The target is a GAF domain-containing protein from Sphingomonas.

Target sequence: MDVYGAHVGSWLDVFSNEKKRQLAVDQSGALAMRGSEELERIVDVVRDYYRTQYAAISIIDKRMQTLLAERGLGVTETPRNTAFCAVTVRQGGQMLVIPDARSDPRFEEFDSVINDPFVRFYAGAPITDPAGLALGAICVADSEPLAGDFDQSLLVIMAREVERELASRMKAVVTPLT

Starting minibinder sequence: SNSLDVRIEKDGGRYQLIVNIGGRDHAVPPVGSVDELERAAAEYFSQDADRALVGEAVRLPLRELLRRVRAADQ

Here is the predicted structure of the unmutated complex.
Amino acid sequence: MDVYGAHVGSWLDVFSNEKKRQLAVDQSGALAMRGSEELERIVDVVRDYYRTQYAAISIIDKRMQTLLAERGLGVTETPRNTAFCAVTVRQGGQMLVIPDARSDPRFEEFDSVINDPFVRFYAGAPITDPAGLALGAICVADSEPLAGDFDQSLLVIMAREVERELASRMKAVVTPLT
Amino acid sequence: SNSLDVRIEKDGGRYQLIVNIGGRDHAVPPVGSVDELERAAAEYFSQDADRALVGEAVRLPLRELLRRVRAADQ
């Protein structure tokens, strides 16, 4: 019998961090923002600036990626386990930039890479709650690899704008009616 | 134990993925090829949110193990 093994890390860190993150998603009210005109305008801004085929604002909710706003993708939900934004939320507040997904072992066999929309370039900035827990991401993506450097500054700025929109909605929703 | 580990056991033309979480083994049913093992792993990790999270954590290590097994089979 042959055995091929690897140490992956800490299961407590994996599960405890996700429990905290999912609680933040549940408490954010973010999923109620799907279809928001403000979020759709933000998606249009980043897609136009970066000249990419695809852009989205996503929330990672349990097993699913929910797109609050999107352009070019034509879907509103996808499985989390093949979503680039799911990797973005695990990176603890850091951007994920993949110049060419065909050249990245983490992504080269993703359904969106080997099938339509044939993603090659992805960049995502995490969207966080006030405690810094990542709820999802604002992202741009393209079927052509990134040529040259990626200027992340607008994507980061727009991630903060999305966070402000979510916070504004929460204040309006939680006002008591008594 | 706080350890999360993954291994592939090959025995008599059968391949089995085992995920060890905190010292407890979680075994995927054995299969007859590396390609079948890869598909069985994907199915296993799709069953619920906890398994999907483990699947995310093991993705790169598992891909490297599959590469090593394929190389050894040549």

All structures and outcomes here are computed predictions, not experimental measurements.

## Trial 1: I8E/L60A

Is the I8E/L60A variant predicted to bind worse than the starting design? Yes, far worse, and no reliable complex emerges. In the binder's first strand, I8 pairs its backbone with target Y4, while L60, in the second helix, rests against target R106. Introducing a charge into the strand or shortening the leucine could each be responsible.

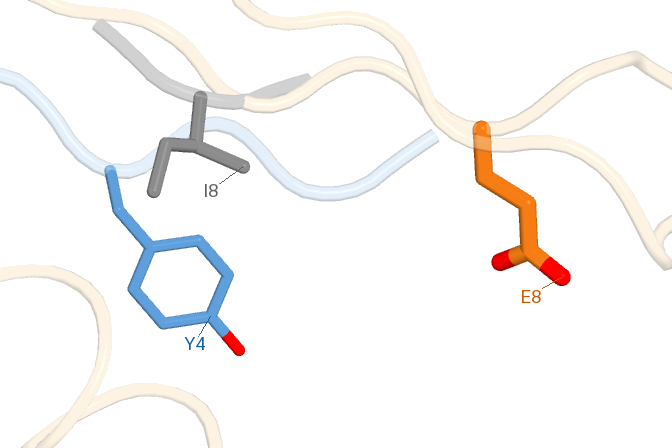
I8E near target Y4, overlaid on the earlier design's pose, with the old side chain gray, the new one orange and the target blue. The close-ups each come from a single predicted structure, whose polar contacts are dashed; the text counts only contacts that most of the models share.

## Trial 2: V19I/A57Y

Does V19I/A57Y weaken or strengthen predicted binding? It strengthens it, giving a new best design so far. In the binder's second helix, A57 touches target V14; tyrosine keeps that contact and also reaches target R90. The larger ring plausibly fills spare room, although V19I, in the second strand and without lasting target contact, may contribute.

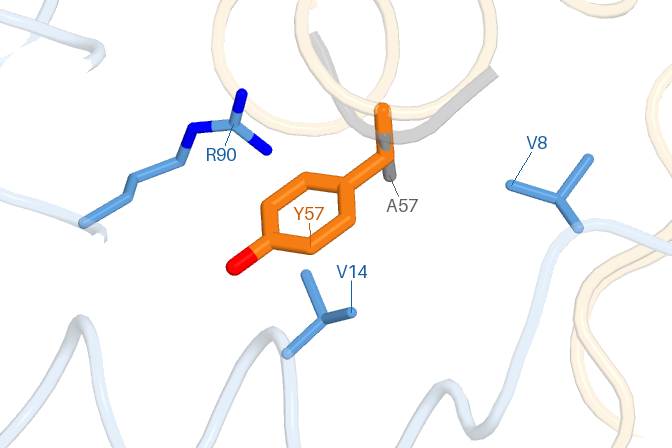
A57Y with target V8, V14 and R90.

## Trial 3: K10R/R51F/E56P

How does K10R/R51F/E56P alter modelled recognition of the target? Recognition worsens sharply, leaving no dependable pose. Binder K10 pairs its backbone with target D2, and binder R51 has no regular contact. The likeliest cause is E56P, since proline cannot make the glutamate's salt bridges to target R80 and R90 and may distort the second helix.

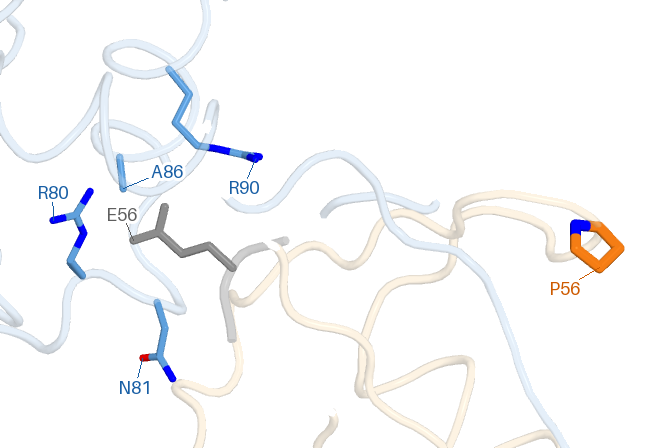
E56P overlaid on the earlier design's pose, with target R80, N81, A86 and R90.

## Trial 4: N2M/V6I/V54W

Is N2M/V6I/V54W expected to gain or lose affinity against the best design so far? It loses affinity. In the binder's opening loop, methionine gives up N2's hydrogen bonds to target S10 and L12. Binder I6 keeps the valine's contacts, while binder W54 lies against target W11 instead of F15. Either the lost polar bonds or the bulky ring could explain the decline.

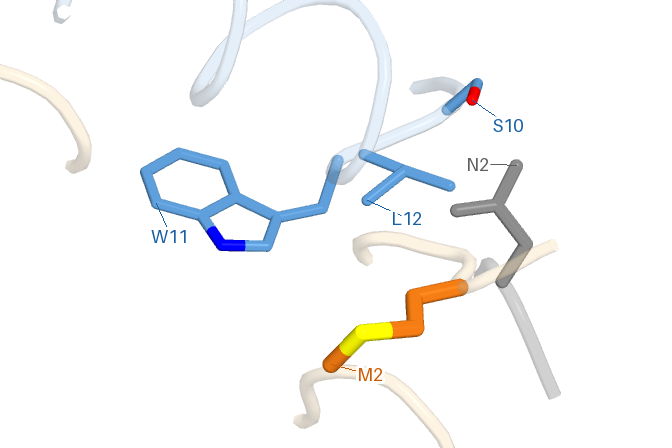
N2M with target S10, W11 and L12.

## Trial 5: S3D/A49P

Is the S3D/A49P variant predicted to bind worse than the best design so far? No, it binds better and is carried forward. In the binder's first strand, S3 only grazes the target, whereas aspartate settles against target H7, a plausible polar partner. Binder P49 has less contact than alanine with target K62 and R63, but might steady the start of the second helix.

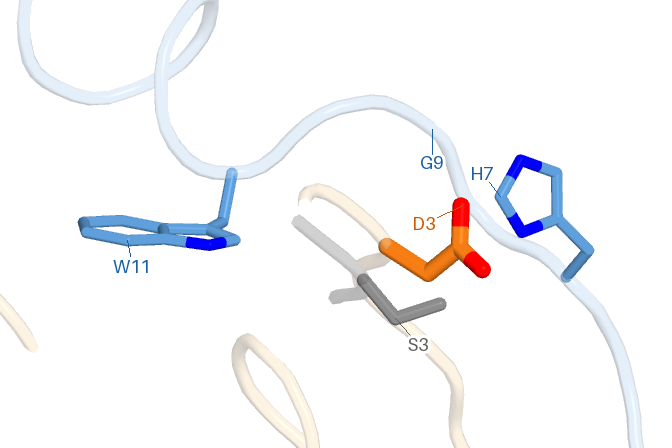
S3D with target H7, G9 and W11.

## Trial 6: D25E/V58I

Does D25E/V58I weaken or strengthen computed binding? It weakens it greatly. Binder position 25, in the third strand, has no lasting target contact with either residue. In the second helix, I58 meets target V8 as valine does, but binder V6 loses target V8 and binder L65 loses target A6. The extra carbon may crowd a snug site.

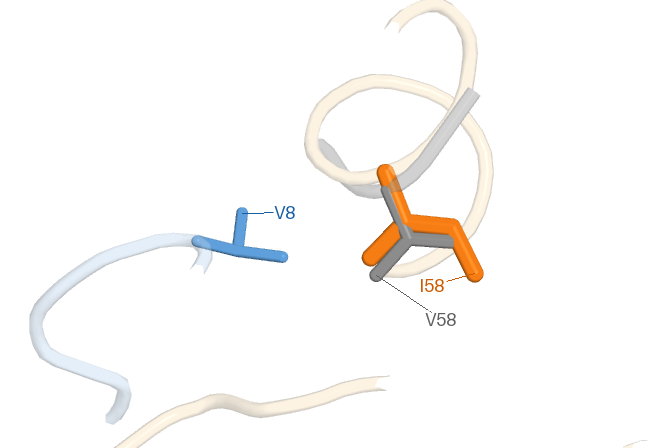
V58I with target V8.

## Trial 7: V54A/L60P

How does V54A/L60P alter predicted recognition? Recognition becomes much poorer. Both substitutions lie in the binder's second helix: alanine only brushes target F15, which valine packs against, and proline loses leucine's contact with target R106. Binder R59, R63 and A72 also shed contacts, perhaps because proline disturbs the helix.

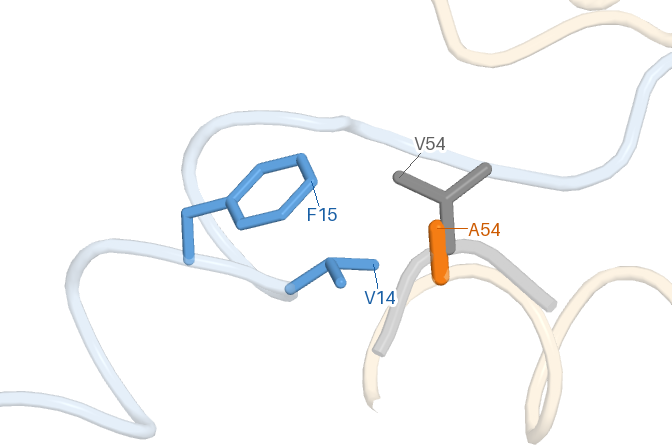
V54A with target V14 and F15.

## Trial 8: V54A/V58I

Does V54A/V58I gain or lose modelled affinity? It loses a great deal. Binder A54 touches target W11 in place of F15, and binder I58 stays on target V8 while binder V6 again loses it. Shrinking one valine and enlarging the other brings no apparent compensation, suggesting that each site has its own size preference.

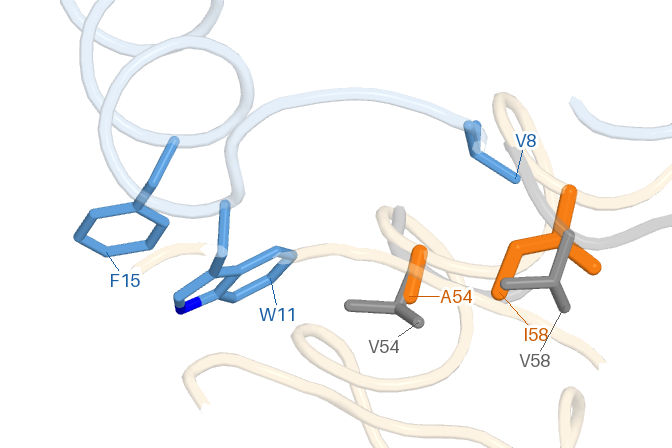
V54A/V58I with target V8, W11 and F15.

## Trial 9: N2F/Y57M

Is N2F/Y57M expected to bind worse than the best design so far? Yes, by a wide margin. Binder F2 keeps the backbone pairing with target W11 but cannot make asparagine's hydrogen bond to target S10. Binder M57 touches target W11 and V14 but gives up tyrosine's contact with target R90. Either loss could matter.

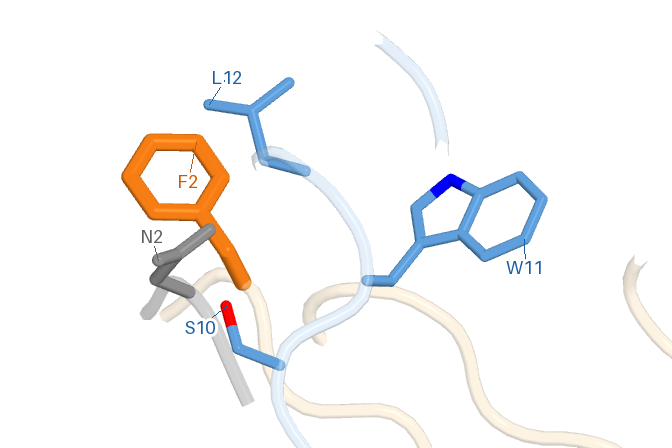
N2F with target S10, W11 and L12.

## Trial 10: V28T/E43R/V58I

Does V28T/E43R/V58I weaken or strengthen predicted binding? It weakens it. Binder positions 28, in a loop, and 43, in the first helix, make no persistent target contact before or after. Binder I58 still meets target V8, but binder L65 again loses target A6, consistent with isoleucine nudging the helix out of place.

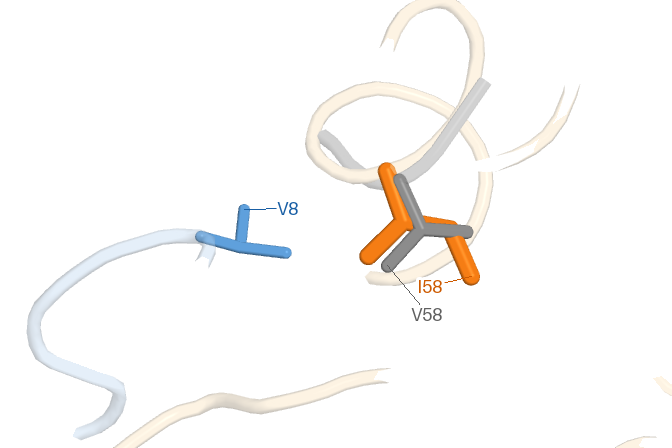
V58I with target V8.

## Trial 11: L4I/R68F

How does L4I/R68F alter computed recognition? Recognition deteriorates markedly. In the binder's first strand, I4 keeps leucine's contacts with target V8, G9 and W11 and adds V14. In the second helix, F68 lies against target Y4 as arginine does. These contacts do not explain the decline.

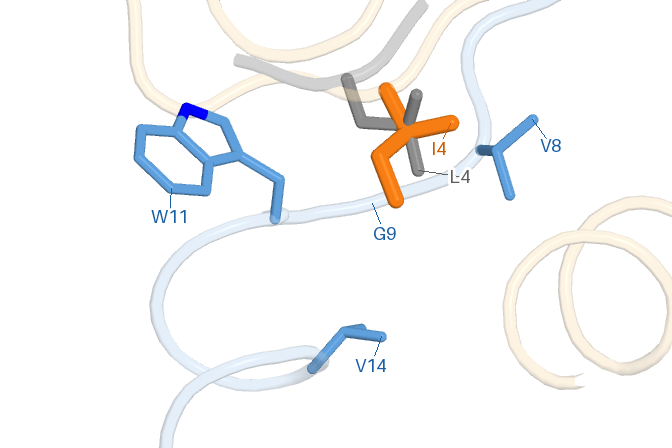
L4I with target V8, G9, W11 and V14.

## Trial 12: N2Q/E56K/L60G

Is N2Q/E56K/L60G predicted to gain or lose affinity? It loses heavily, with no trustworthy pose. Glutamine lengthens the binder side chain that hydrogen-bonds to target S10, and glycine removes the one resting on target R106. Lysine replaces binder E56's salt bridges to target R63 and R80 with likely repulsion. Their separate effects are unknown.

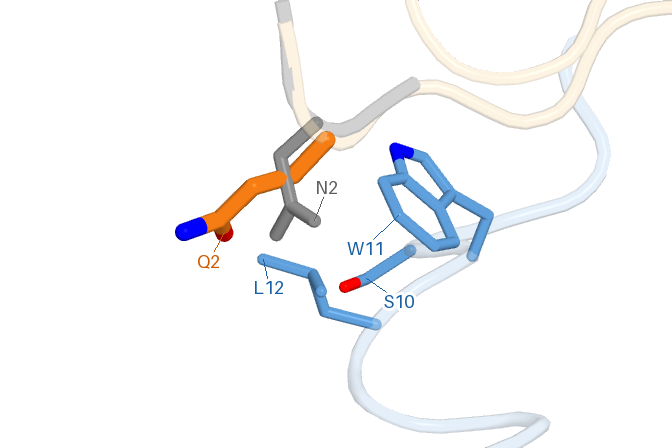
N2Q overlaid on the earlier design's pose, with target S10, W11 and L12.

## Trial 13: S1D/N2D/L60R

Is the S1D/N2D/L60R variant modelled to bind worse than the best design so far? Yes, much worse. The binder's new aspartates preserve the opening loop's contacts with target S10, W11 and L12, and binder R60 still touches target R106. Lost contacts therefore offer no explanation, though placing arginine against arginine may be costly.

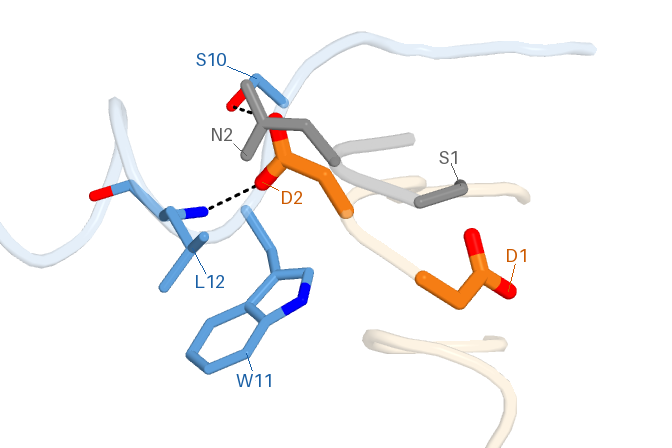
S1D/N2D with target S10, W11 and L12.

## Trial 14: S1F/L65F

Does S1F/L65F weaken or strengthen expected binding? It weakens it severely, and no convincing complex forms. Binder S1 hydrogen-bonds to target W11 through the backbone, while binder L65, in the second helix, fits against target Y4, G5 and A6. A rigid ring may be too bulky for that stretch of strand, though S1F could share the blame.

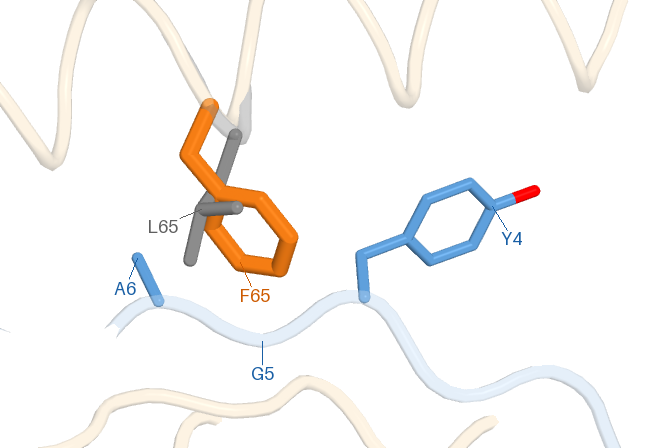
L65F overlaid on the earlier design's pose, with target Y4, G5 and A6.

## Trial 15: E9M/G55Y/R59D

How does E9M/G55Y/R59D alter predicted recognition? Recognition improves, and this becomes the best design so far. In the binder's first strand, methionine keeps glutamate's contacts with target M1 and V3, and probably suits these nonpolar neighbours better. In the second helix, neither glycine nor tyrosine at 55 holds a target contact, and D59 gives up arginine's contacts with target R106 and F110. Binder R63 now hydrogen-bonds to the target R106 backbone but loses its salt bridge to target E108. No single substitution can be credited.

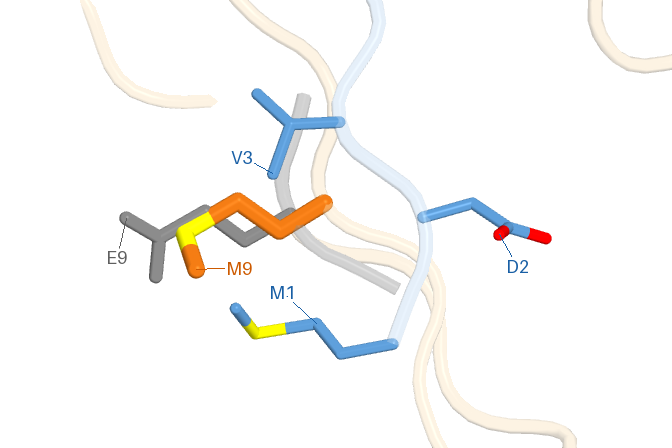
E9M with target M1, D2 and V3.

## Trial 16: V28T/V54A

Does V28T/V54A gain or lose computed affinity? It loses substantially. Binder position 28 still has no regular target contact, while binder A54 and L53 both leave target F15 and touch W11. This points to valine's bulk helping to seat the helix on target F15, although an indirect effect of V28T remains possible.

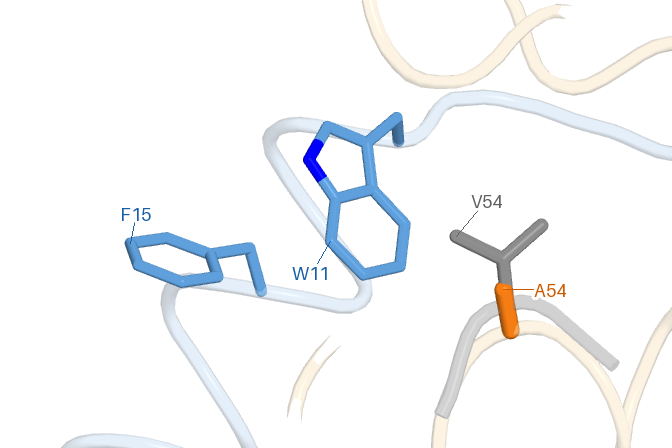
V54A with target W11 and F15.

## Trial 17: R24E/V58I/D59R

Is R24E/V58I/D59R predicted to bind worse than the best design so far? Yes, far worse. Binder position 24, in the third strand, has no lasting target contact either way, and binder I58 remains on target V8. Restoring binder R59 recovers contact with target F110, while binder R63 trades its bond to the target R106 backbone for the E108 salt bridge. V58I is a suspect, since every variant carrying it fares worse.

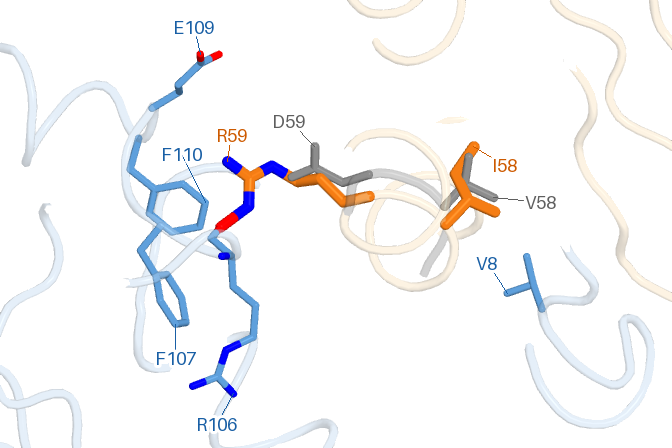
V58I/D59R with target V8, R106, F107, E109 and F110.

## Trial 18: D11T/L60M/R63E

Does D11T/L60M/R63E weaken or strengthen modelled binding? It weakens it drastically, leaving no credible pose. Binder D11 touches target M1, and binder L60 rests on target P105 and R106. Binder R63 donates hydrogen bonds to the backbone of those same loop residues. Glutamate cannot do this and may repel target E109, making R63E a plausible cause.

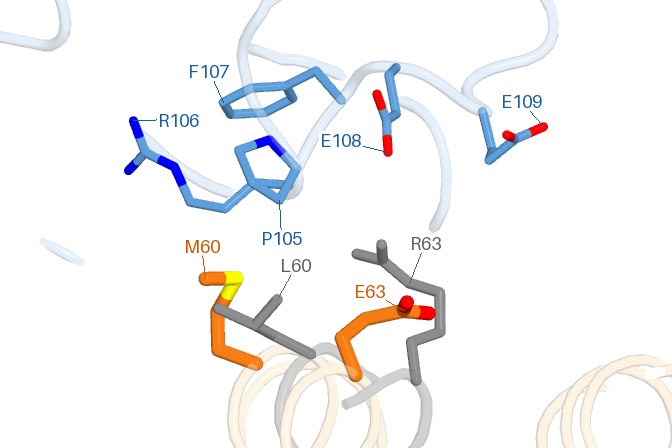
L60M/R63E with target P105, R106, F107, E108 and E109.

## What the target wants

The best design overall comes from trial 15 and carries S3D/E9M/V19I/A49P/G55Y/A57Y/R59D. It is predicted to bind far better than the starting design, with a confidently modelled interface.

Final sequence: SNDLDVRIMKDGGRYQLIINIGGRDHAVPPVGSVDELERAAAEYFSQDPDRALVYEYVDLPLRELLRRVRAADQ

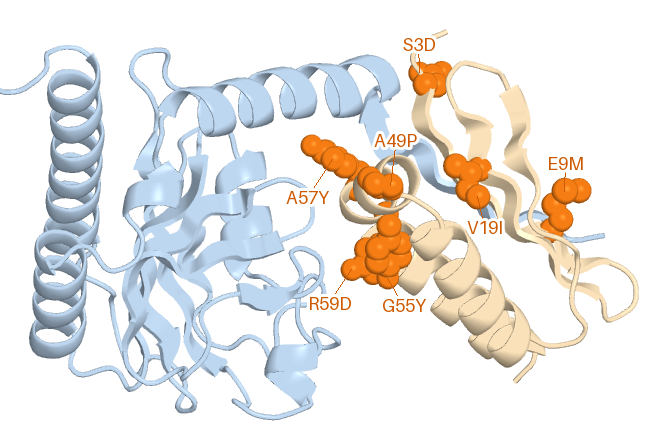
The final complex, with the target pale blue, the binder pale orange and side chains that differ from the start as orange spheres.

Because substitutions always come in groups, preferences at single positions are inferences. The predictions favor a binder strand whose residues 4, 6, 8 and 10 pair their backbones with the target strand from D2 to G9. Along this edge, they favor asparagine at binder position 2 near target S10 to L12, aspartate at 3 beside target H7, and methionine at 9 against target M1 and V3.

On the binder's second helix, they favor closely sized hydrophobic side chains: V54 on target F15, V58 on target V8, L60 on target P105 and R106, and L65 on target Y4 to A6. There is room for tyrosine at binder position 57, reaching target V14 and R90. Charges should complement the target, with binder E56 among its arginines and binder R63 beside its P105 to E109 loop.

The predictions discourage reversing those charges, putting proline in the middle of the second helix, and replacing binder N2, V54, V58 or L60. Even a swap as mild as valine to isoleucine can keep its own contact and still accompany weaker predicted binding.